Mutating a nanobody against Bridging integrator 3

The target is Bridging integrator 3 from Sauria, in a sequence that may be one domain of the protein: FKNPHRFSGVFPSLNMAVKRREQVLQDYKRLQSKVEKYEEKEKTGPILTKLHQAREELRPVKDDFEAKNKQLLEEMPKFYSSRTDYFKPSFESLIRAQ

The starting binder is a nanobody (VHH) of 121 residues: QVQLQESGGGLVQAGGSLRLSCAASGRISSNYVMGWFRQAPGTEREFVAAINQAKGKIYYADSVKGRFTISIDKAKNTVYLQMNSLKPEDTAVYYCAAIPIKLSEGGQDYWGQGTQVTVSS

Folding the sequences together gives this model.
Amino acid sequence: FKNPHRFSGVFPSLNMAVKRREQVLQDYKRLQSKVEKYEEKEKTGPILTKLHQAREELRPVKDDFEAKNKQLLEEMPKFYSSRTDYFKPSFESLIRAQ
Amino acid sequence: QVQLQESGGGLVQAGGSLRLSCAASGRISSNYVMGWFRQAPGTEREFVAAINQAKGKIYYADSVKGRFTISIDKAKNTVYLQMNSLKPEDTAVYYCAAIPIKLSEGGQDYWGQGTQVTVSS
Repeated sequence: FKNPHRFSGVFPSLNMAVKRREQVLQDYKRLQSKVEKYEEKEKTGPILTKLHQAREELRPVKDDFEAKNKQLLEEMPKFYSSRTDYFKPSFESLIRAQ
Repeated sequence: QVQLQESGGGLVQAGGSLRLSCAASGRISSNYVMGWFRQAPGTEREFVAAINQAKGKIYYADSVKGRFTISIDKAKNTVYLQMNSLKPEDTAVYYCAAIPIKLSEGGQDYWGQGTQVTVSS
């Protein structure tokens, strides 16, 4: 990233999106491990109840992670391209003002 | 993909019997534990009975042990709950469930729409 002062608002926004995705990923991994723990146990009544509850807890977190991950993967190419375009017009504007 | 349809609920006097049926659309593989749960108004869903065909294991909640019997007819792809010596506290909506042993092997938890059982004194 070549001109951090000119892109400062963009860098913090991208960093925040990456951080938010990472936090949800940690919750997703934790809840996935909880489900897997119950999946390995004998399927008694209490275990079936806990397994269902754990799977219901996991579902929204998995969906949230997948949505955030998809959004980030779609926006990174646009962000990189936008940075190039932003730098290019600024350079051209400097030349023309002369 | 599995769809579950319960039937056989209704109104019965205490001491009576009902037989619930749960017809499955689609193949119920050994990857599923088949079971019955129930929920009365203002309470959490409560485990009733389950059958794991792969392990040959049947489980009952203590509150129904000796009164209820779960069974499966593989040819009809149907799970049954025979309910004898019914009590007013058995009043609830009864749900059939197909619960995969592991999600990583495909599928999801499937639930029927429920069938009302009302036991009057």

Residues are numbered sequentially along each chain, not by an antibody scheme. The site runs from a target helix bearing Glu39 and Glu40, through a loop of Glu42, Lys43 and Thr44, into a helix bearing Gly45, Leu48, His52 and Arg55. The nanobody meets the loop with Tyr59 of CDR2 and Val33 of CDR1, while CDR3 reaches both helices and the framework residues Phe47 and Trp111 rest against the second. All structures and effects on binding described here are computational predictions, not measurements. Each variant is compared with the parent sequence, the best design up to that point.

The variant Asp109→Tyr is predicted to bind worse than the starting design. In CDR3, Asp109 forms a hydrogen bond with target His52 and a salt bridge with target Arg55. The variant cannot be placed reliably on the target, so its contacts are unknown, but a neutral ring cannot supply that salt bridge.

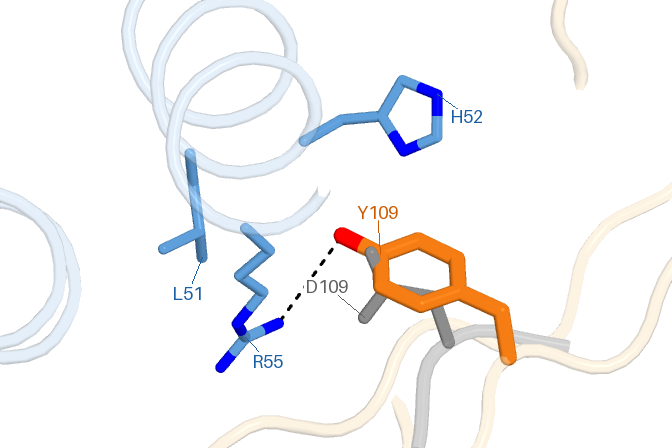
Asp109→Tyr near target Leu51, His52 and Arg55, with the old side chain gray, the new one orange and target residues blue. In every panel, a dashed line is a polar contact in that particular model; some don't hold up in repeat predictions, and the text doesn't count them.

Ile99→Tyr + Asp109→Thr is predicted to destabilize the complex greatly. In the parent, Ile99 of CDR3 lies against target Leu48, and Asp109 holds target His52 and Arg55. No dependable binding mode emerges for the variant. Both the added bulk and the lost charge could matter, and their shares cannot be separated.

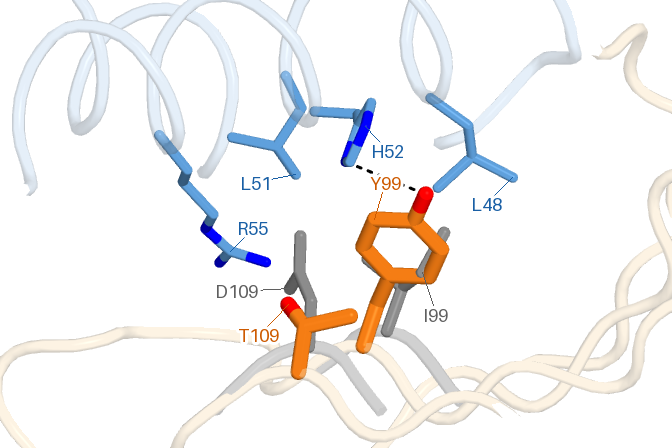
Ile99→Tyr + Asp109→Thr beside target Leu48, Leu51, His52 and Arg55.

With Tyr59→Ile, the design ranks lower. Tyr59 lies along target Glu42, Lys43 and Thr44 and donates a hydrogen bond to Glu42. The new arrangement is uncertain, but a branched hydrocarbon with no hydrogen bond donor is probably a poor match for this polar loop.

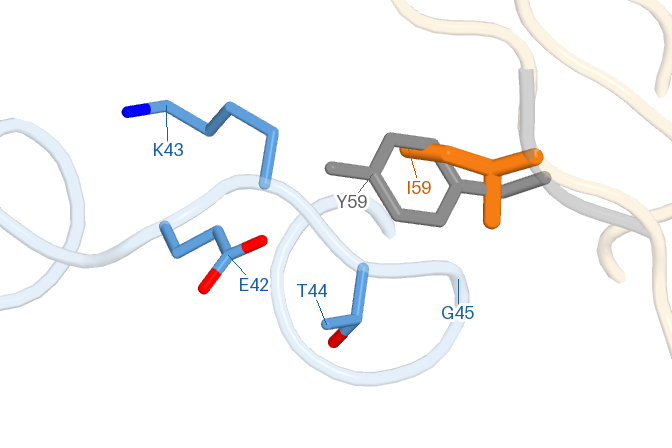
Tyr59→Ile with target Glu42, Lys43, Thr44 and Gly45.

The CDR3 variant Ile101→Thr + Lys102→Arg is predicted to bind better and becomes the parent sequence. Thr101, like the isoleucine, only grazes target Glu39, Lys43 and Arg55. Arg102, like the lysine, rests against target Glu39 and forms a salt bridge with Glu40. These unchanged contacts do not explain the gain. Threonine may suit the charged surroundings, or arginine's broad guanidinium group may pair better with carboxylates, but neither mutation is tested alone.

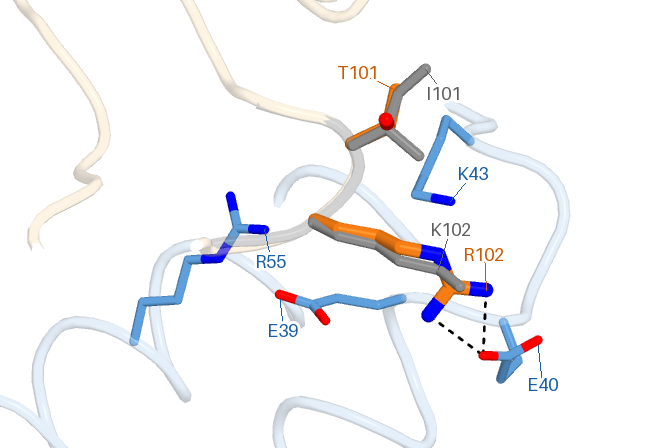
Ile101→Thr + Lys102→Arg near target Glu39, Glu40, Lys43 and Arg55.

Tyr59→His is predicted to stabilize the complex, and it too is carried forward. Histidine keeps the hydrogen bond to target Glu42 and the packing against Glu42 and Thr44, but gives up the contact with target Lys43. Nearby, binder Lys57 now leans on Glu42. Taken with the isoleucine result, this suggests that the position favors a hydrogen-bonding ring, and the smaller ring may let CDR2 settle closer.

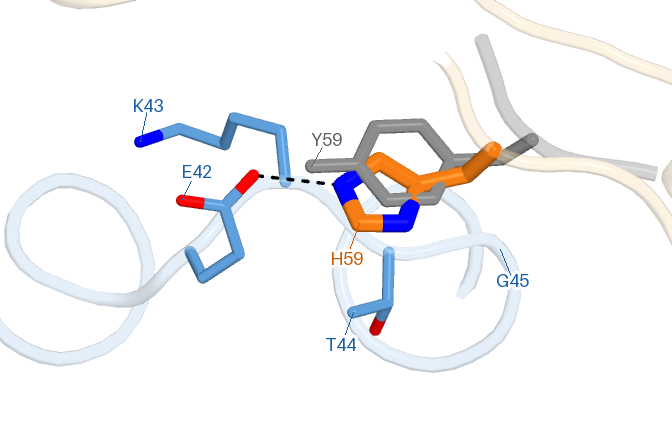
Tyr59→His alongside target Glu42, Lys43, Thr44 and Gly45.

The Pro100→Asp variant is expected to be a much weaker binder. The backbone of Pro100 in CDR3 forms a hydrogen bond with target Arg55, whereas the variant has no trustworthy position on the target. Proline restricts backbone rotation, so its removal may loosen a loop shape on which the interface depends.

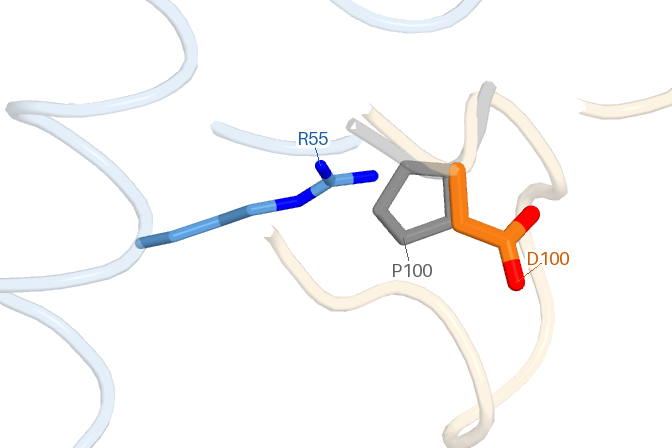
Pro100→Asp next to target Arg55.

Thr101→Glu leaves predicted binding about the same and is not kept. Where threonine makes only glancing contact, glutamate forms a salt bridge with target Lys43 and a backbone hydrogen bond with target Arg55. The cost of drawing a charge out of water, close to target Glu39, may cancel the benefit.

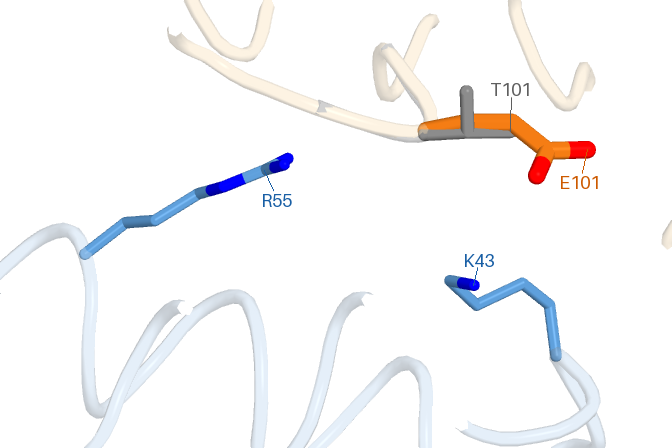
Thr101→Glu with target Lys43 and Arg55.

Pro100→Tyr ranks far below the parent. The variant's placement is too uncertain to tell whether the backbone hydrogen bond to target Arg55 survives. Since a large aromatic residue fares much like a small acidic one, the loss of proline is the likelier common cause.

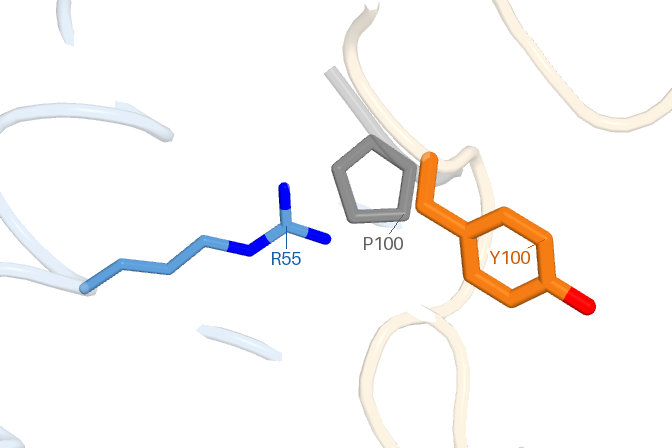
Pro100→Tyr beside target Arg55.

Arg102→Pro gives a much poorer predicted binder. In the current parent, Arg102 lies against target Glu39 and makes its salt bridge with that same residue. The variant yields no reliable complex to inspect. Proline removes both the positive charge and the long side chain, and its rigidity may also distort CDR3 here.

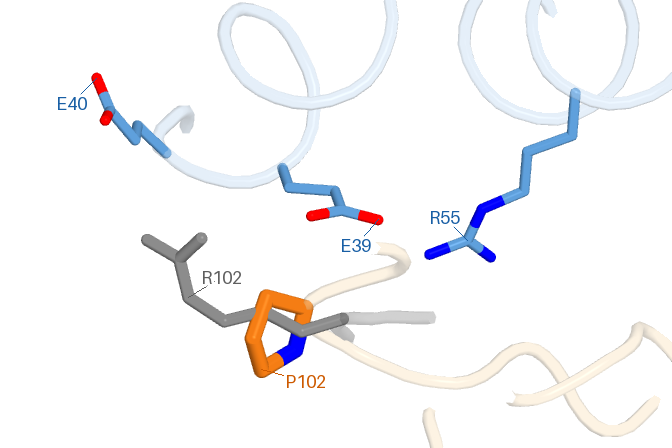
Arg102→Pro laid onto the parent's pose, with target Glu39, Glu40 and Arg55.

With Ile99→Phe, the nanobody is expected to be a stronger binder, and the mutation joins the parent sequence. Isoleucine contacts target Leu48, whereas phenylalanine spans both Leu48 and His52, one helical turn apart. Binder Phe47 loses a contact that it had made with Leu48, but the ring's wider coverage of the helix appears to outweigh that loss.

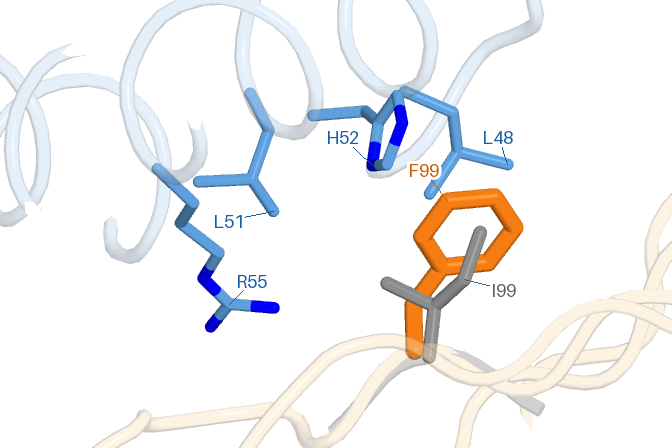
Ile99→Phe facing target Leu48, Leu51, His52 and Arg55.

The double mutation Leu103→Trp + Asp109→Gly is predicted to bind far worse. In the parent, Leu103 of CDR3 links the two target helices, with its backbone hydrogen-bonded to Glu39 and its side chain against Arg55. Asp109 engages target His52 and Arg55. The variant's contacts cannot be assigned. Tryptophan may crowd the site, and glycine removes the carboxylate, so either or both could be responsible.

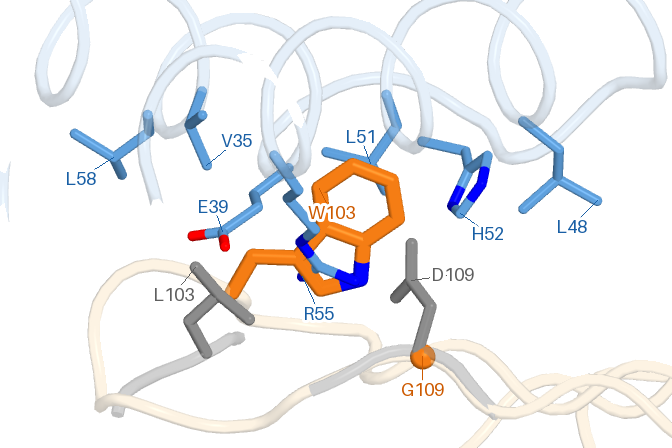
Leu103→Trp + Asp109→Gly laid onto the parent's pose, with target Val35, Glu39, Leu48, Leu51, His52, Arg55 and Leu58.

In CDR2, Asn52→Tyr ranks about level with the parent, which is retained. Asparagine only brushes target Lys43. Tyrosine packs against target Glu42 and Lys43 and forms hydrogen bonds with Glu42 and the Lys43 backbone. The contacts do not explain why this richer interface brings no predicted gain.

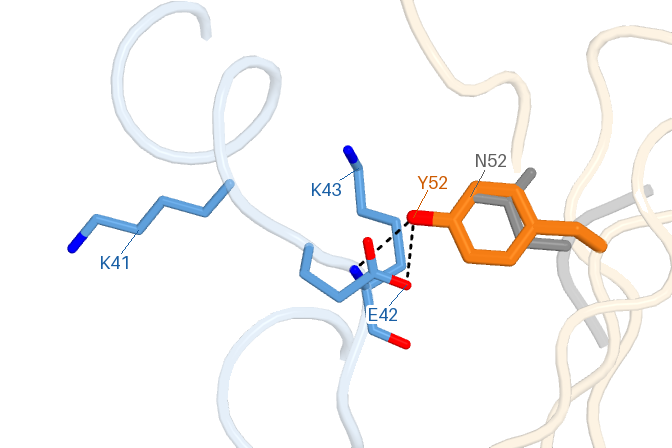
Asn52→Tyr near target Lys41, Glu42 and Lys43.

Phe99→Tyr is predicted to destabilize the complex, so phenylalanine stays. The ring still covers target Leu48 and His52, and the added hydroxyl forms a hydrogen bond with the Leu48 backbone. That bond may not repay the cost of fitting a polar group into a largely nonpolar contact.

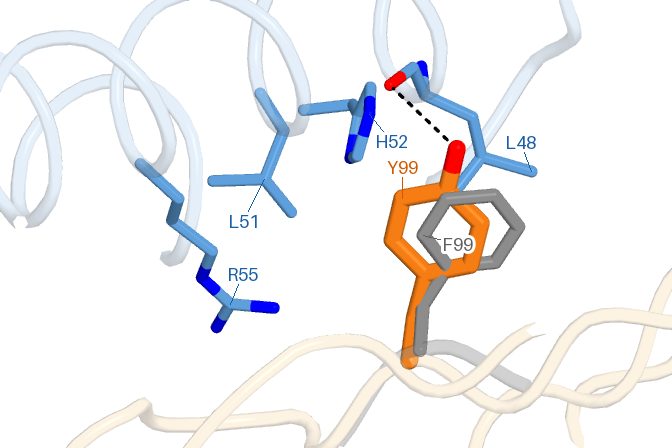
Phe99→Tyr with target Leu48, Leu51, His52 and Arg55.

Ala54→Gly makes no appreciable difference to predicted binding and is set aside. Neither residue at this CDR2 position keeps a steady contact with the target, so the lost methyl group probably has little role at the interface.

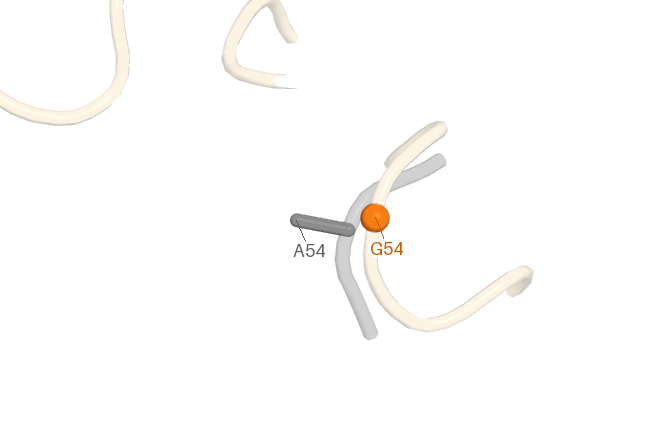
Ala54→Gly, with no target residue close enough to be drawn.

Ser29→Thr + Ala54→Gly also ranks about the same, and the parent is unchanged. Position 29 in CDR1, like position 54, has no lasting contact with the target before or after mutation, which is consistent with the neutral result.

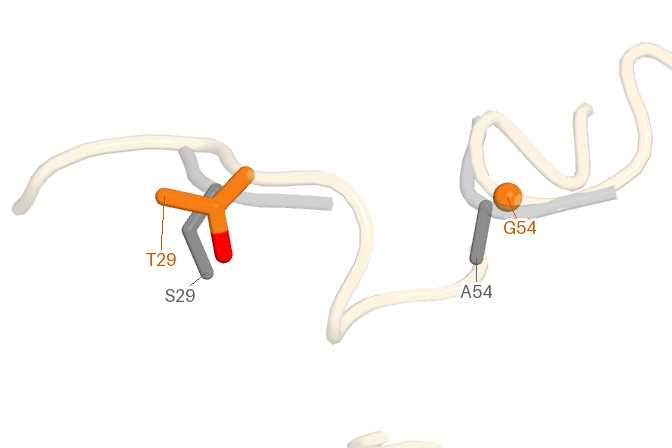
Ser29→Thr + Ala54→Gly, with no target residue near enough to appear.

Pro100→Asp, now made in the parent carrying Phe99, is again predicted to bind far worse. This time the contacts can be read, and Asp100 keeps the backbone hydrogen bond to target Arg55. The changes lie elsewhere in CDR3. Arg102 no longer rests on target Glu39, and Leu103 loses both its backbone hydrogen bond to Glu39 and its packing against Arg55. Instead, binder Thr101 touches target Lys43, Leu103 shifts against Glu39, and the backbone of binder Gly107 bonds to Arg55. This rearrangement supports the inference that proline serves to position its neighbors.

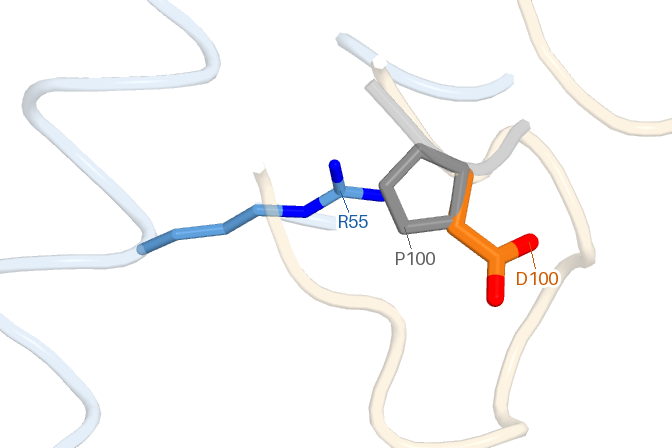
Pro100→Asp shown with target Arg55.

For Ser30→Asn + Gln108→Glu, the predicted stability of the complex is essentially unchanged, and neither mutation is kept. Position 30 in CDR1 has no consistent target contact in either form. In CDR3, Gln108 has none either, and Glu108 only skims target Arg59, probably too lightly for the opposite charges to matter.

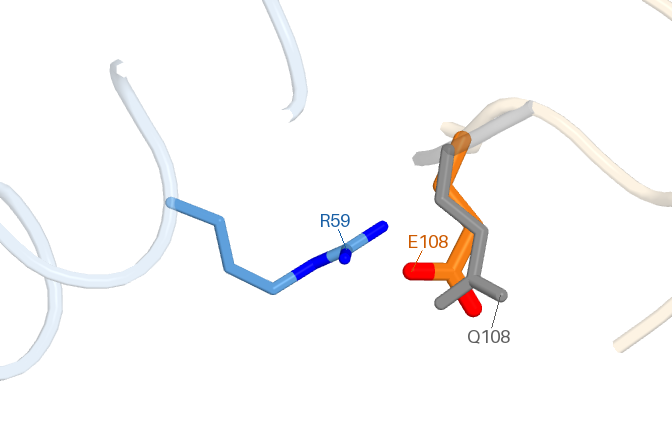
Gln108→Glu near target Arg59.

The best design overall carries Tyr59→His + Ile99→Phe + Ile101→Thr + Lys102→Arg. It ranks far higher than the starting nanobody, although its interface is predicted with only moderate confidence.

Its sequence is: QVQLQESGGGLVQAGGSLRLSCAASGRISSNYVMGWFRQAPGTEREFVAAINQAKGKIHYADSVKGRFTISIDKAKNTVYLQMNSLKPEDTAVYYCAAFPTRLSEGGQDYWGQGTQVTVSS

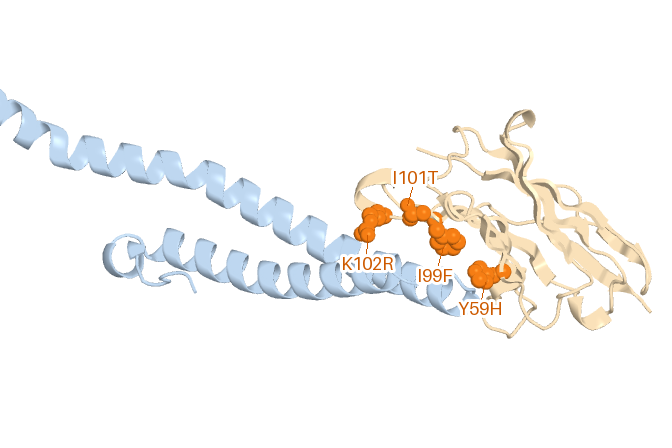
The whole final complex, with the target pale blue, the binder pale orange and the side chains that differ from the start as orange spheres.

Against this target, the predictions favor a binder that matches each part of the site. At the target's second helix, they favor a nonpolar aromatic ring at binder position 99 to cover Leu48 and His52, and a carboxylate at position 109 to engage His52 and Arg55. Binder Val33, Phe47 and Trp111 supply surrounding contacts but are untested. At the target loop, the preferred residue at position 59 is a compact ring that can form a hydrogen bond with Glu42. Facing target Glu39 and Glu40, the favored choice is a long, positive side chain at position 102, with arginine ranking above lysine when introduced together with Thr101. Proline at position 100 appears to hold CDR3 so that binder Leu103 can bridge the helices.

The predictions disfavor replacing Pro100, putting proline at 102, giving up the charge at 109, adding a hydroxyl to the ring at 99 and using isoleucine at 59. They show no clear reward for extra polar contacts at binder positions 52 and 101, or for the mutations tried at 29, 30, 54 and 108, which lie at or beyond the edge of the interface.